Biochemist: The target is UPF0201 protein HYG87_01205, from Methanobacterium, and the starting design is a 66-residue minibinder.

Target: MQCSLKVYTRVNPTEDPEKVKKAITNIFKPGEMEIGSSNITLHAGIDSLLKLKEDLEQRKIRSCARSVMKVQGNKISFMLSKQAALVDVVNLLESDSPLGELEVEITTSDVEGLLNWLAPDIEDDY

Starting design: SKEKRRELRKLFRQVLKDDPELDGKFKTKKEKEKYIDDFIDIVEKQPPKSNSQYKQDFKEDLMFYN

Folding the sequences together gives this model.
Amino acid sequence: MQCSLKVYTRVNPTEDPEKVKKAITNIFKPGEMEIGSSNITLHAGIDSLLKLKEDLEQRKIRSCARSVMKVQGNKISFMLSKQAALVDVVNLLESDSPLGELEVEITTSDVEGLLNWLAPDIEDDY
Amino acid sequence: SKEKRRELRKLFRQVLKDDPELDGKFKTKKEKEKYIDDFIDIVEKQPPKSNSQYKQDFKEDLMFYN
Repeated sequence: MQCSLKVYTRVNPTEDPEKVKKAITNIFKPGEMEIGSSNITLHAGIDSLLKLKEDLEQRKIRSCARSVMKVQGNKISFMLSKQAALVDVVNLLESDSPLGELEVEITTSDVEGLLNWLAPDIEDDY
Repeated sequence: SKEKRRELRKLFRQVLKDDPELDGKFKTKKEKEKYIDDFIDIVEKQPPKSNSQYKQDFKEDLMFYN
């Protein structure tokens, strides 16, 4: 399964860029970081989603993740708390965070297959 | 507004006074006051919030301070 992962976040003037990088890499690794003056972007592939998949399972939030993740065409989008990510916690946001968030976008030709791999809804009976 | 900024400065100074671990992140008074003003610049661009929400946001932002 192939995908293109993009993780974007703002770096506020009050923030240490190294800590913002850590918030991203705690959840998404490995990948290529593009460090701007006021933002950071990670570009990566499917391997960088393995940590997220494990965290969603271990924290028993896969059903919550499915309800928050937005699908449009070949893209899956969602947001994570930057503060939670800094301490290695996956916290899915329903709306914009005042101090910025991790904006996650996954592009894939098989959206349903990726969703079922990343956050299977194992509580469904079918 | 100047009145709102004065209220927010007082609020955030009190948060630091009440928590030596957070206060200890700053080496000088000038550094502390600059951080407070920079943070206020950020939140003034947002809709108004309760004081408890402002305190929570301030504490969370300090997680990312040097």

How does the binder sit on the target?

Structural biologist: Its placement is uncertain, so no starting contact can be trusted. Nothing here is measured at the bench; the structures and all effects on binding are computed. Each candidate carries one swap and is compared with the parent, the best design so far.

Biochemist: What does F64L do, in the binder's fourth helix?

Structural biologist: It ranks worse. Leucine stays hydrophobic but gives up the aromatic ring. Neither version has a reliable placement, so I can't tie the loss to a contact.

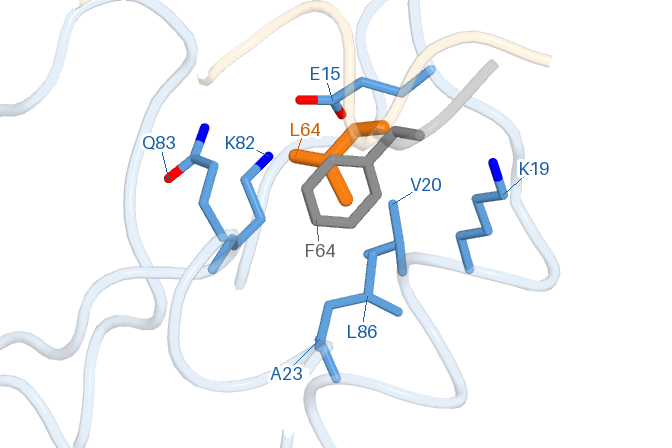
Binder swap F64L is shown with the old side chain gray, the new one orange, and target residues including K19, V20 and L86 blue. Here and below, any dashes link polar atoms that lie close in one sampled model; a bond that most other predictions lack is treated as absent in the text.

Biochemist: And F39E, in the third helix?

Structural biologist: That is a predicted loss. A charged carboxylate replaces an oily ring, but with the docking still unsettled, the cause is unclear.

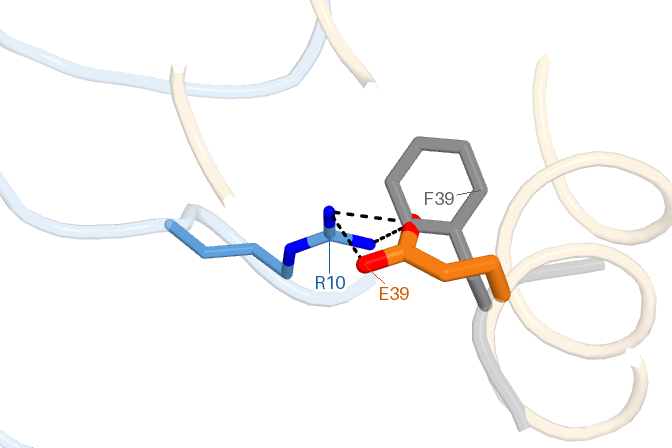
F39E appears with target R10, the old binder laid onto the new pose.

Biochemist: What about E60Q, back in the fourth helix?

Structural biologist: It ranks about the same, so the parent stays. Glutamine removes the charge while keeping roughly the shape, and the binder still finds no definite position.

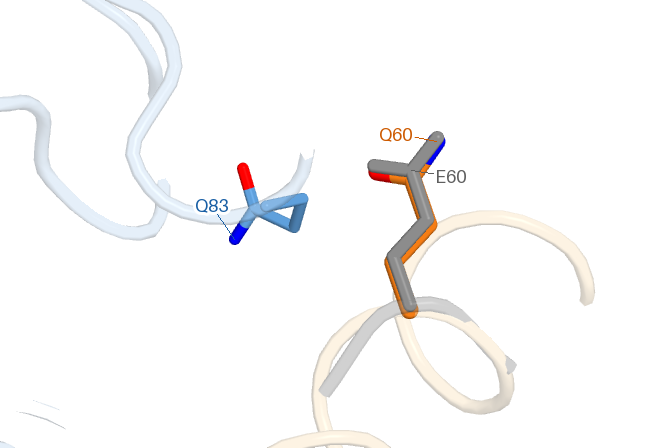
E60Q is shown with target Q83.

Biochemist: Next door, how does D61W fare?

Structural biologist: The candidate ranks worse. A small acid becomes a bulky aromatic, and there are no dependable contacts before or after to explain the result.

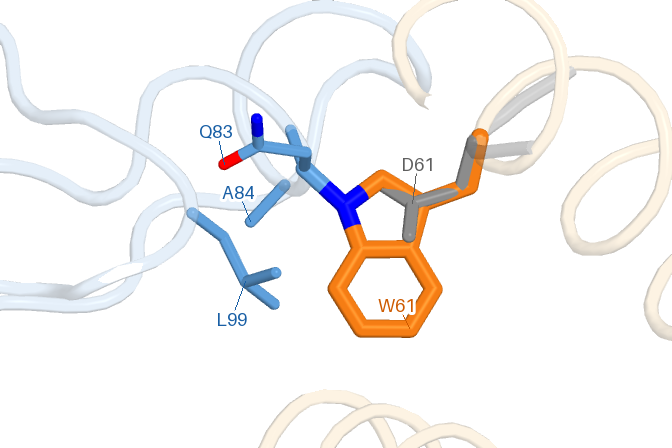
D61W appears with target Q83, A84 and L99, the old binder superimposed on the new pose.

Biochemist: What happens with F64Q?

Structural biologist: It gives a predicted loss, and the placement remains uncertain. Both a polar amide and leucine fall short, which suggests that the ring itself is useful.

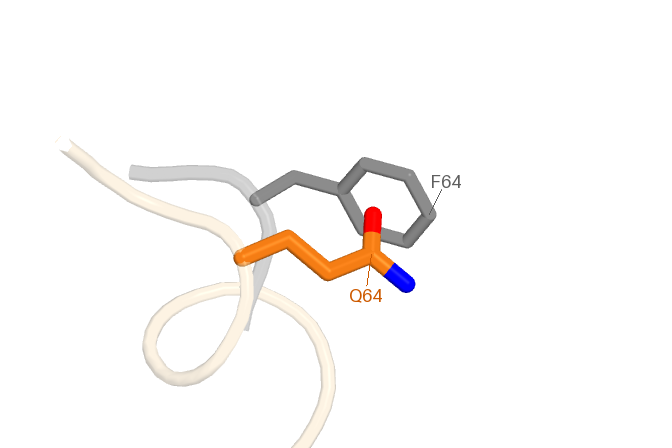
F64Q is shown with the old binder laid onto the new pose and no target residue near enough to draw.

Biochemist: And a positive charge there, F64K?

Structural biologist: Lysine ranks worse too. That fits a preference for phenylalanine, though there is no trustworthy interface to show why.

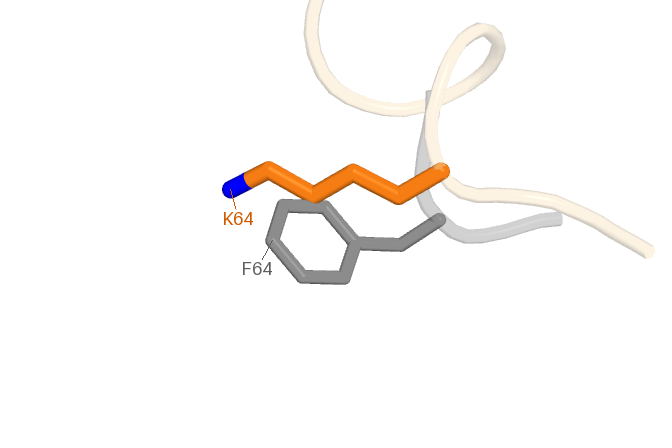
F64K is shown with the old binder overlaid on the new pose and no target residue within drawing range.

Biochemist: How does F39W compare with the parent?

Structural biologist: It ranks worse, again without a settled docking. Tryptophan is aromatic but larger, so aromatic character alone seems insufficient at binder position 39.

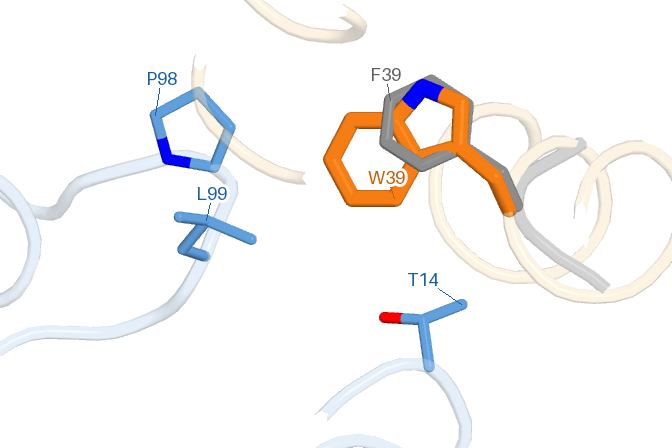
F39W appears with target T14, P98 and L99.

Biochemist: What about Y35W, a turn earlier in the third helix?

Structural biologist: This candidate ranks far better and becomes the parent. With tyrosine the binder has no clear placement; now W35 packs against T14, in a target loop, and hydrogen-bonds to its backbone. The indole offers a broad face and an NH donor, a combination that plausibly anchors the binder on that loop.

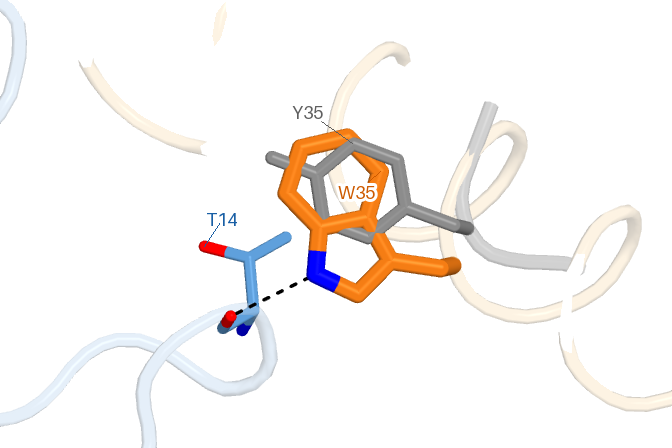
Y35W is shown with target T14.

Biochemist: With W35 carried forward, what does E60D do?

Structural biologist: The ranking is essentially unchanged, and E60 stays. Glutamate only grazes Q83, on a target helix, whereas the shorter aspartate packs against it. That closer contact brings no evident benefit.

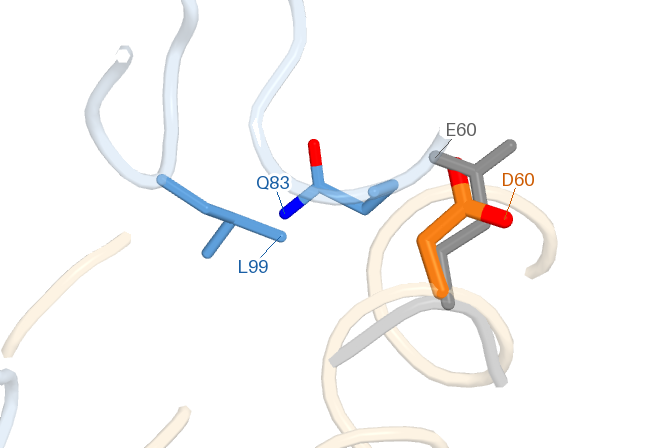
E60D appears with target Q83 and L99.

Biochemist: And F64S on this parent?

Structural biologist: A large predicted loss. In the parent, F64 nestles among target E15, K19, V20, A23, K82, Q83 and L86, and its backbone hydrogen-bonds to that of target D16. The nonpolar residues and the carbon stretches of the polar ones make a fitting pocket for a ring. Serine probably leaves it unfilled, and the binder's placement becomes uncertain.

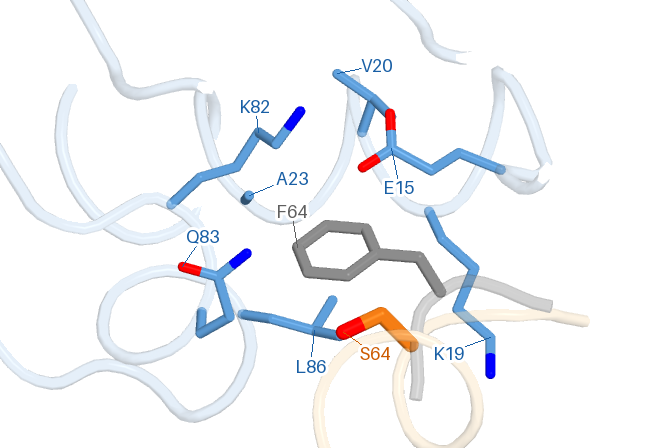
The F64S variant is laid onto the parent's pose, with target residues including V20, A23 and L86.

Biochemist: What comes of D38N, in the third helix?

Structural biologist: It ranks far worse. D38 rests against P13 in the target loop, while the asparagine version has no reliable docking. The two side chains are similar in size, so the charge may matter, but a contact with proline doesn't explain why.

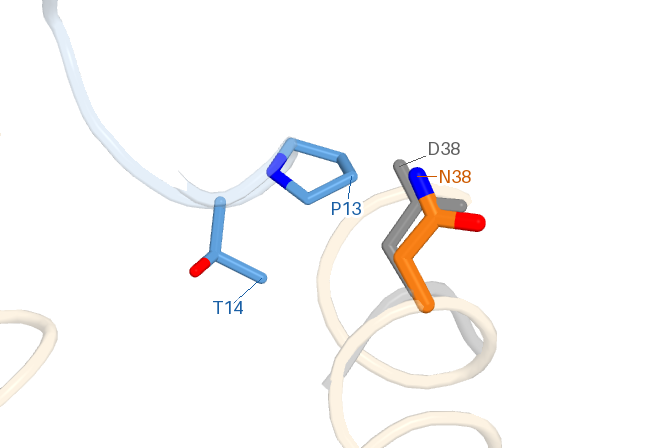
The D38N variant is overlaid on the parent's pose beside target P13 and T14.

Biochemist: How about D61V?

Structural biologist: The predicted loss is large. Binder D61 hydrogen-bonds to target T14 and packs against L99, although it lies near the like charge of E15. Valine removes that repulsion but cannot make a side-chain hydrogen bond, and the defined placement disappears. I infer that the polar contact outweighs the charge penalty.

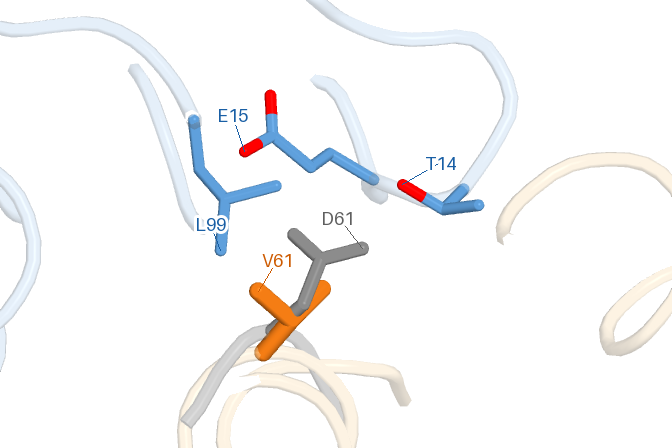
The D61V variant is laid onto the parent's pose with target T14, E15 and L99.

Biochemist: What does D38G give?

Structural biologist: It ranks far worse, with no dependable docking. Glycine has no side chain to set against target P13 and tends to destabilize helices. Since asparagine also loses, though, the shared cause may be the missing carboxylate.

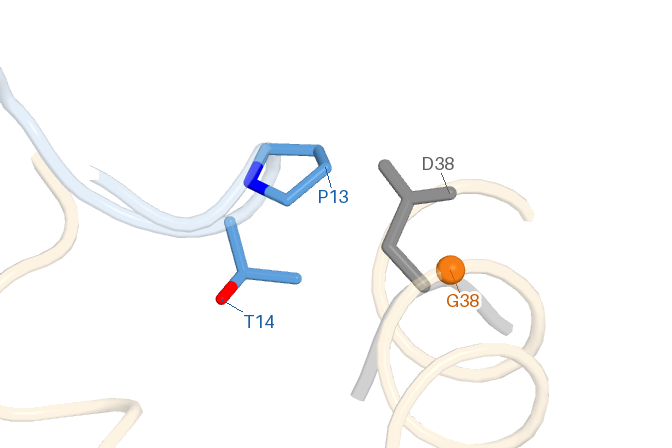
D38G is shown with target P13 and T14.

Biochemist: And F39M?

Structural biologist: That brings a large predicted loss. The parent's F39 lies against L99, in another target loop, and with methionine the placement is unresolved. A flexible chain may cover that leucine less well than a rigid ring. Together with the earlier glutamate and tryptophan results, this suggests that phenylalanine's size and shape both count.

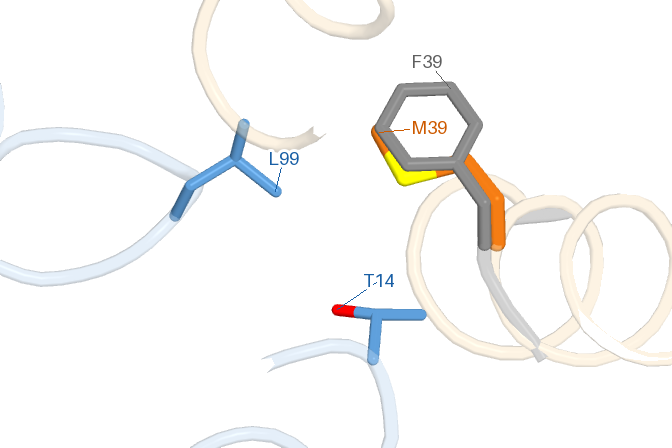
F39M appears with target T14 and L99.

Biochemist: What about N66I, at the binder's C-terminal tip?

Structural biologist: The candidate ranks worse. N66 just brushes target D16 and K19. Isoleucine packs against D16, and binder Y65 gains a backbone hydrogen bond to target K19. These added contacts don't account for the loss, a reminder that more contact need not mean a better design.

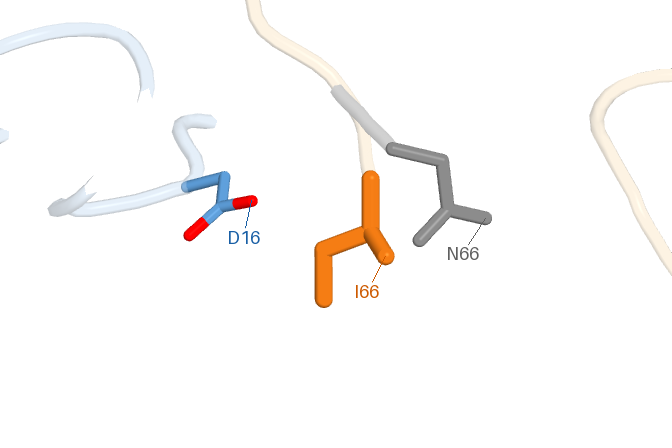
N66I is shown with target D16.

Biochemist: How does F64Q fare now that W35 is present?

Structural biologist: It ranks far worse than this parent. The ring's packing between the target helices is gone, and no convincing arrangement replaces it. Glutamine is longer than serine, but presumably neither supplies the flat, nonpolar surface that suits the pocket.

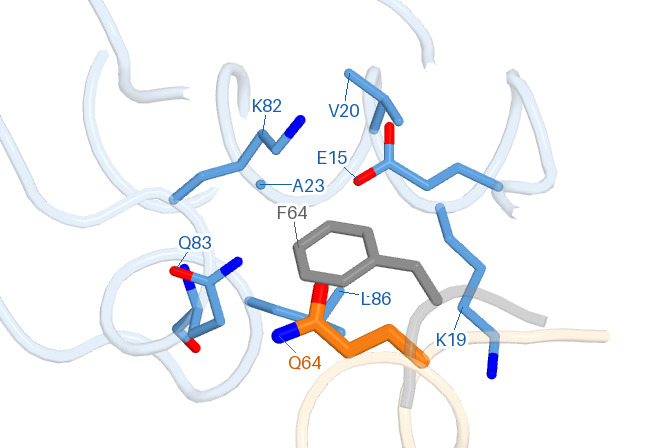
The F64Q variant is superimposed on the parent's pose, with target residues including K19, V20, Q83 and L86.

Biochemist: What does D57E do, in the fourth helix?

Structural biologist: It produces a large predicted gain and joins W35 in the new parent. Aspartate hardly reaches target L99, whereas glutamate packs against P98. The charge is the same, so the likely advantage is the extra methylene, which lets the side chain reach that loop.

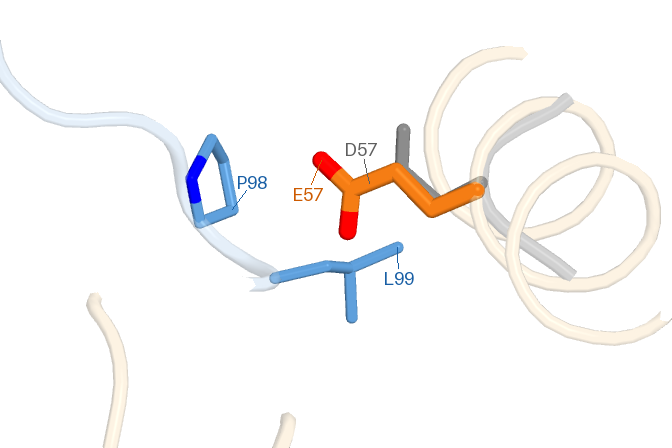
D57E appears with target P98 and L99.

Biochemist: And D61E, one turn along?

Structural biologist: It ranks better and is kept. Like aspartate, E61 hydrogen-bonds to target T14 and sits near the negative charge of E15. It now packs against both and gives up target L99, which binder E57 picks up. The longer acid may fit the loop more snugly while keeping the hydrogen-bond acceptor that valine and tryptophan side chains lack.

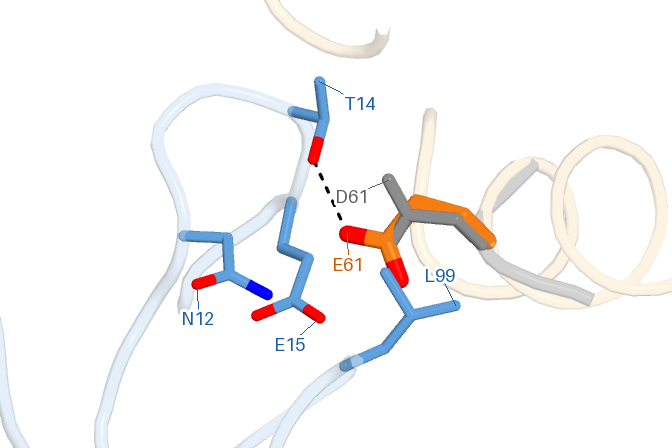
D61E is shown with target N12, T14, E15 and L99.

Biochemist: Which design comes out best overall?

Structural biologist: The one carrying Y35W, D57E and D61E. It ranks far better than the start, and its interface is predicted with confidence.

Final design: SKEKRRELRKLFRQVLKDDPELDGKFKTKKEKEKWIDDFIDIVEKQPPKSNSQYKQEFKEELMFYN

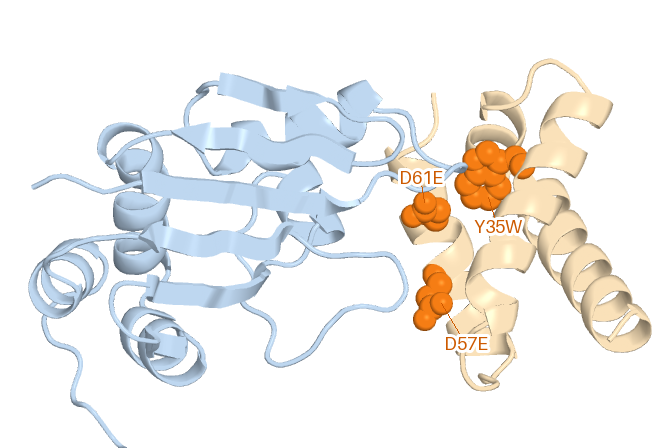
The whole final complex shows the target in pale blue and the binder in pale orange, with side chains that differ from the start as orange spheres.

Biochemist: So what does this target want from a binder?

Structural biologist: The predictions favor an interface built mainly from the binder's third and fourth helices, with three particular aromatics. Tryptophan at 35 packs against target T14 and hydrogen-bonds to its backbone. Phenylalanine at 39 covers target L99. Phenylalanine at 64 occupies the pocket formed by target E15, K19, V20, K82, Q83 and L86, with a backbone hydrogen bond to D16.

They also favor acids at three binder positions: aspartate at 38 against target P13, glutamate at 57 reaching target P98 and L99, and glutamate at 61 hydrogen-bonding to target T14. Around these, binder I42 meets target N12, binder M63 meets target L86, and binder Q46 hydrogen-bonds to the backbone of target P98, though no swap tests their importance. Like charges remain close in two places, binder E61 by target E15 and binder K25 by target K19.

The predictions argue against replacing either phenylalanine, even with the other hydrophobic residues tried, against removing the acid at 38 or 61, and against isoleucine at 66. Position 60 tolerates conservative swaps without gaining from them. Elsewhere, similar side chains are seldom interchangeable: every predicted gain keeps a residue's chemical class while extending its reach, but only where the target's loops appear to accommodate it.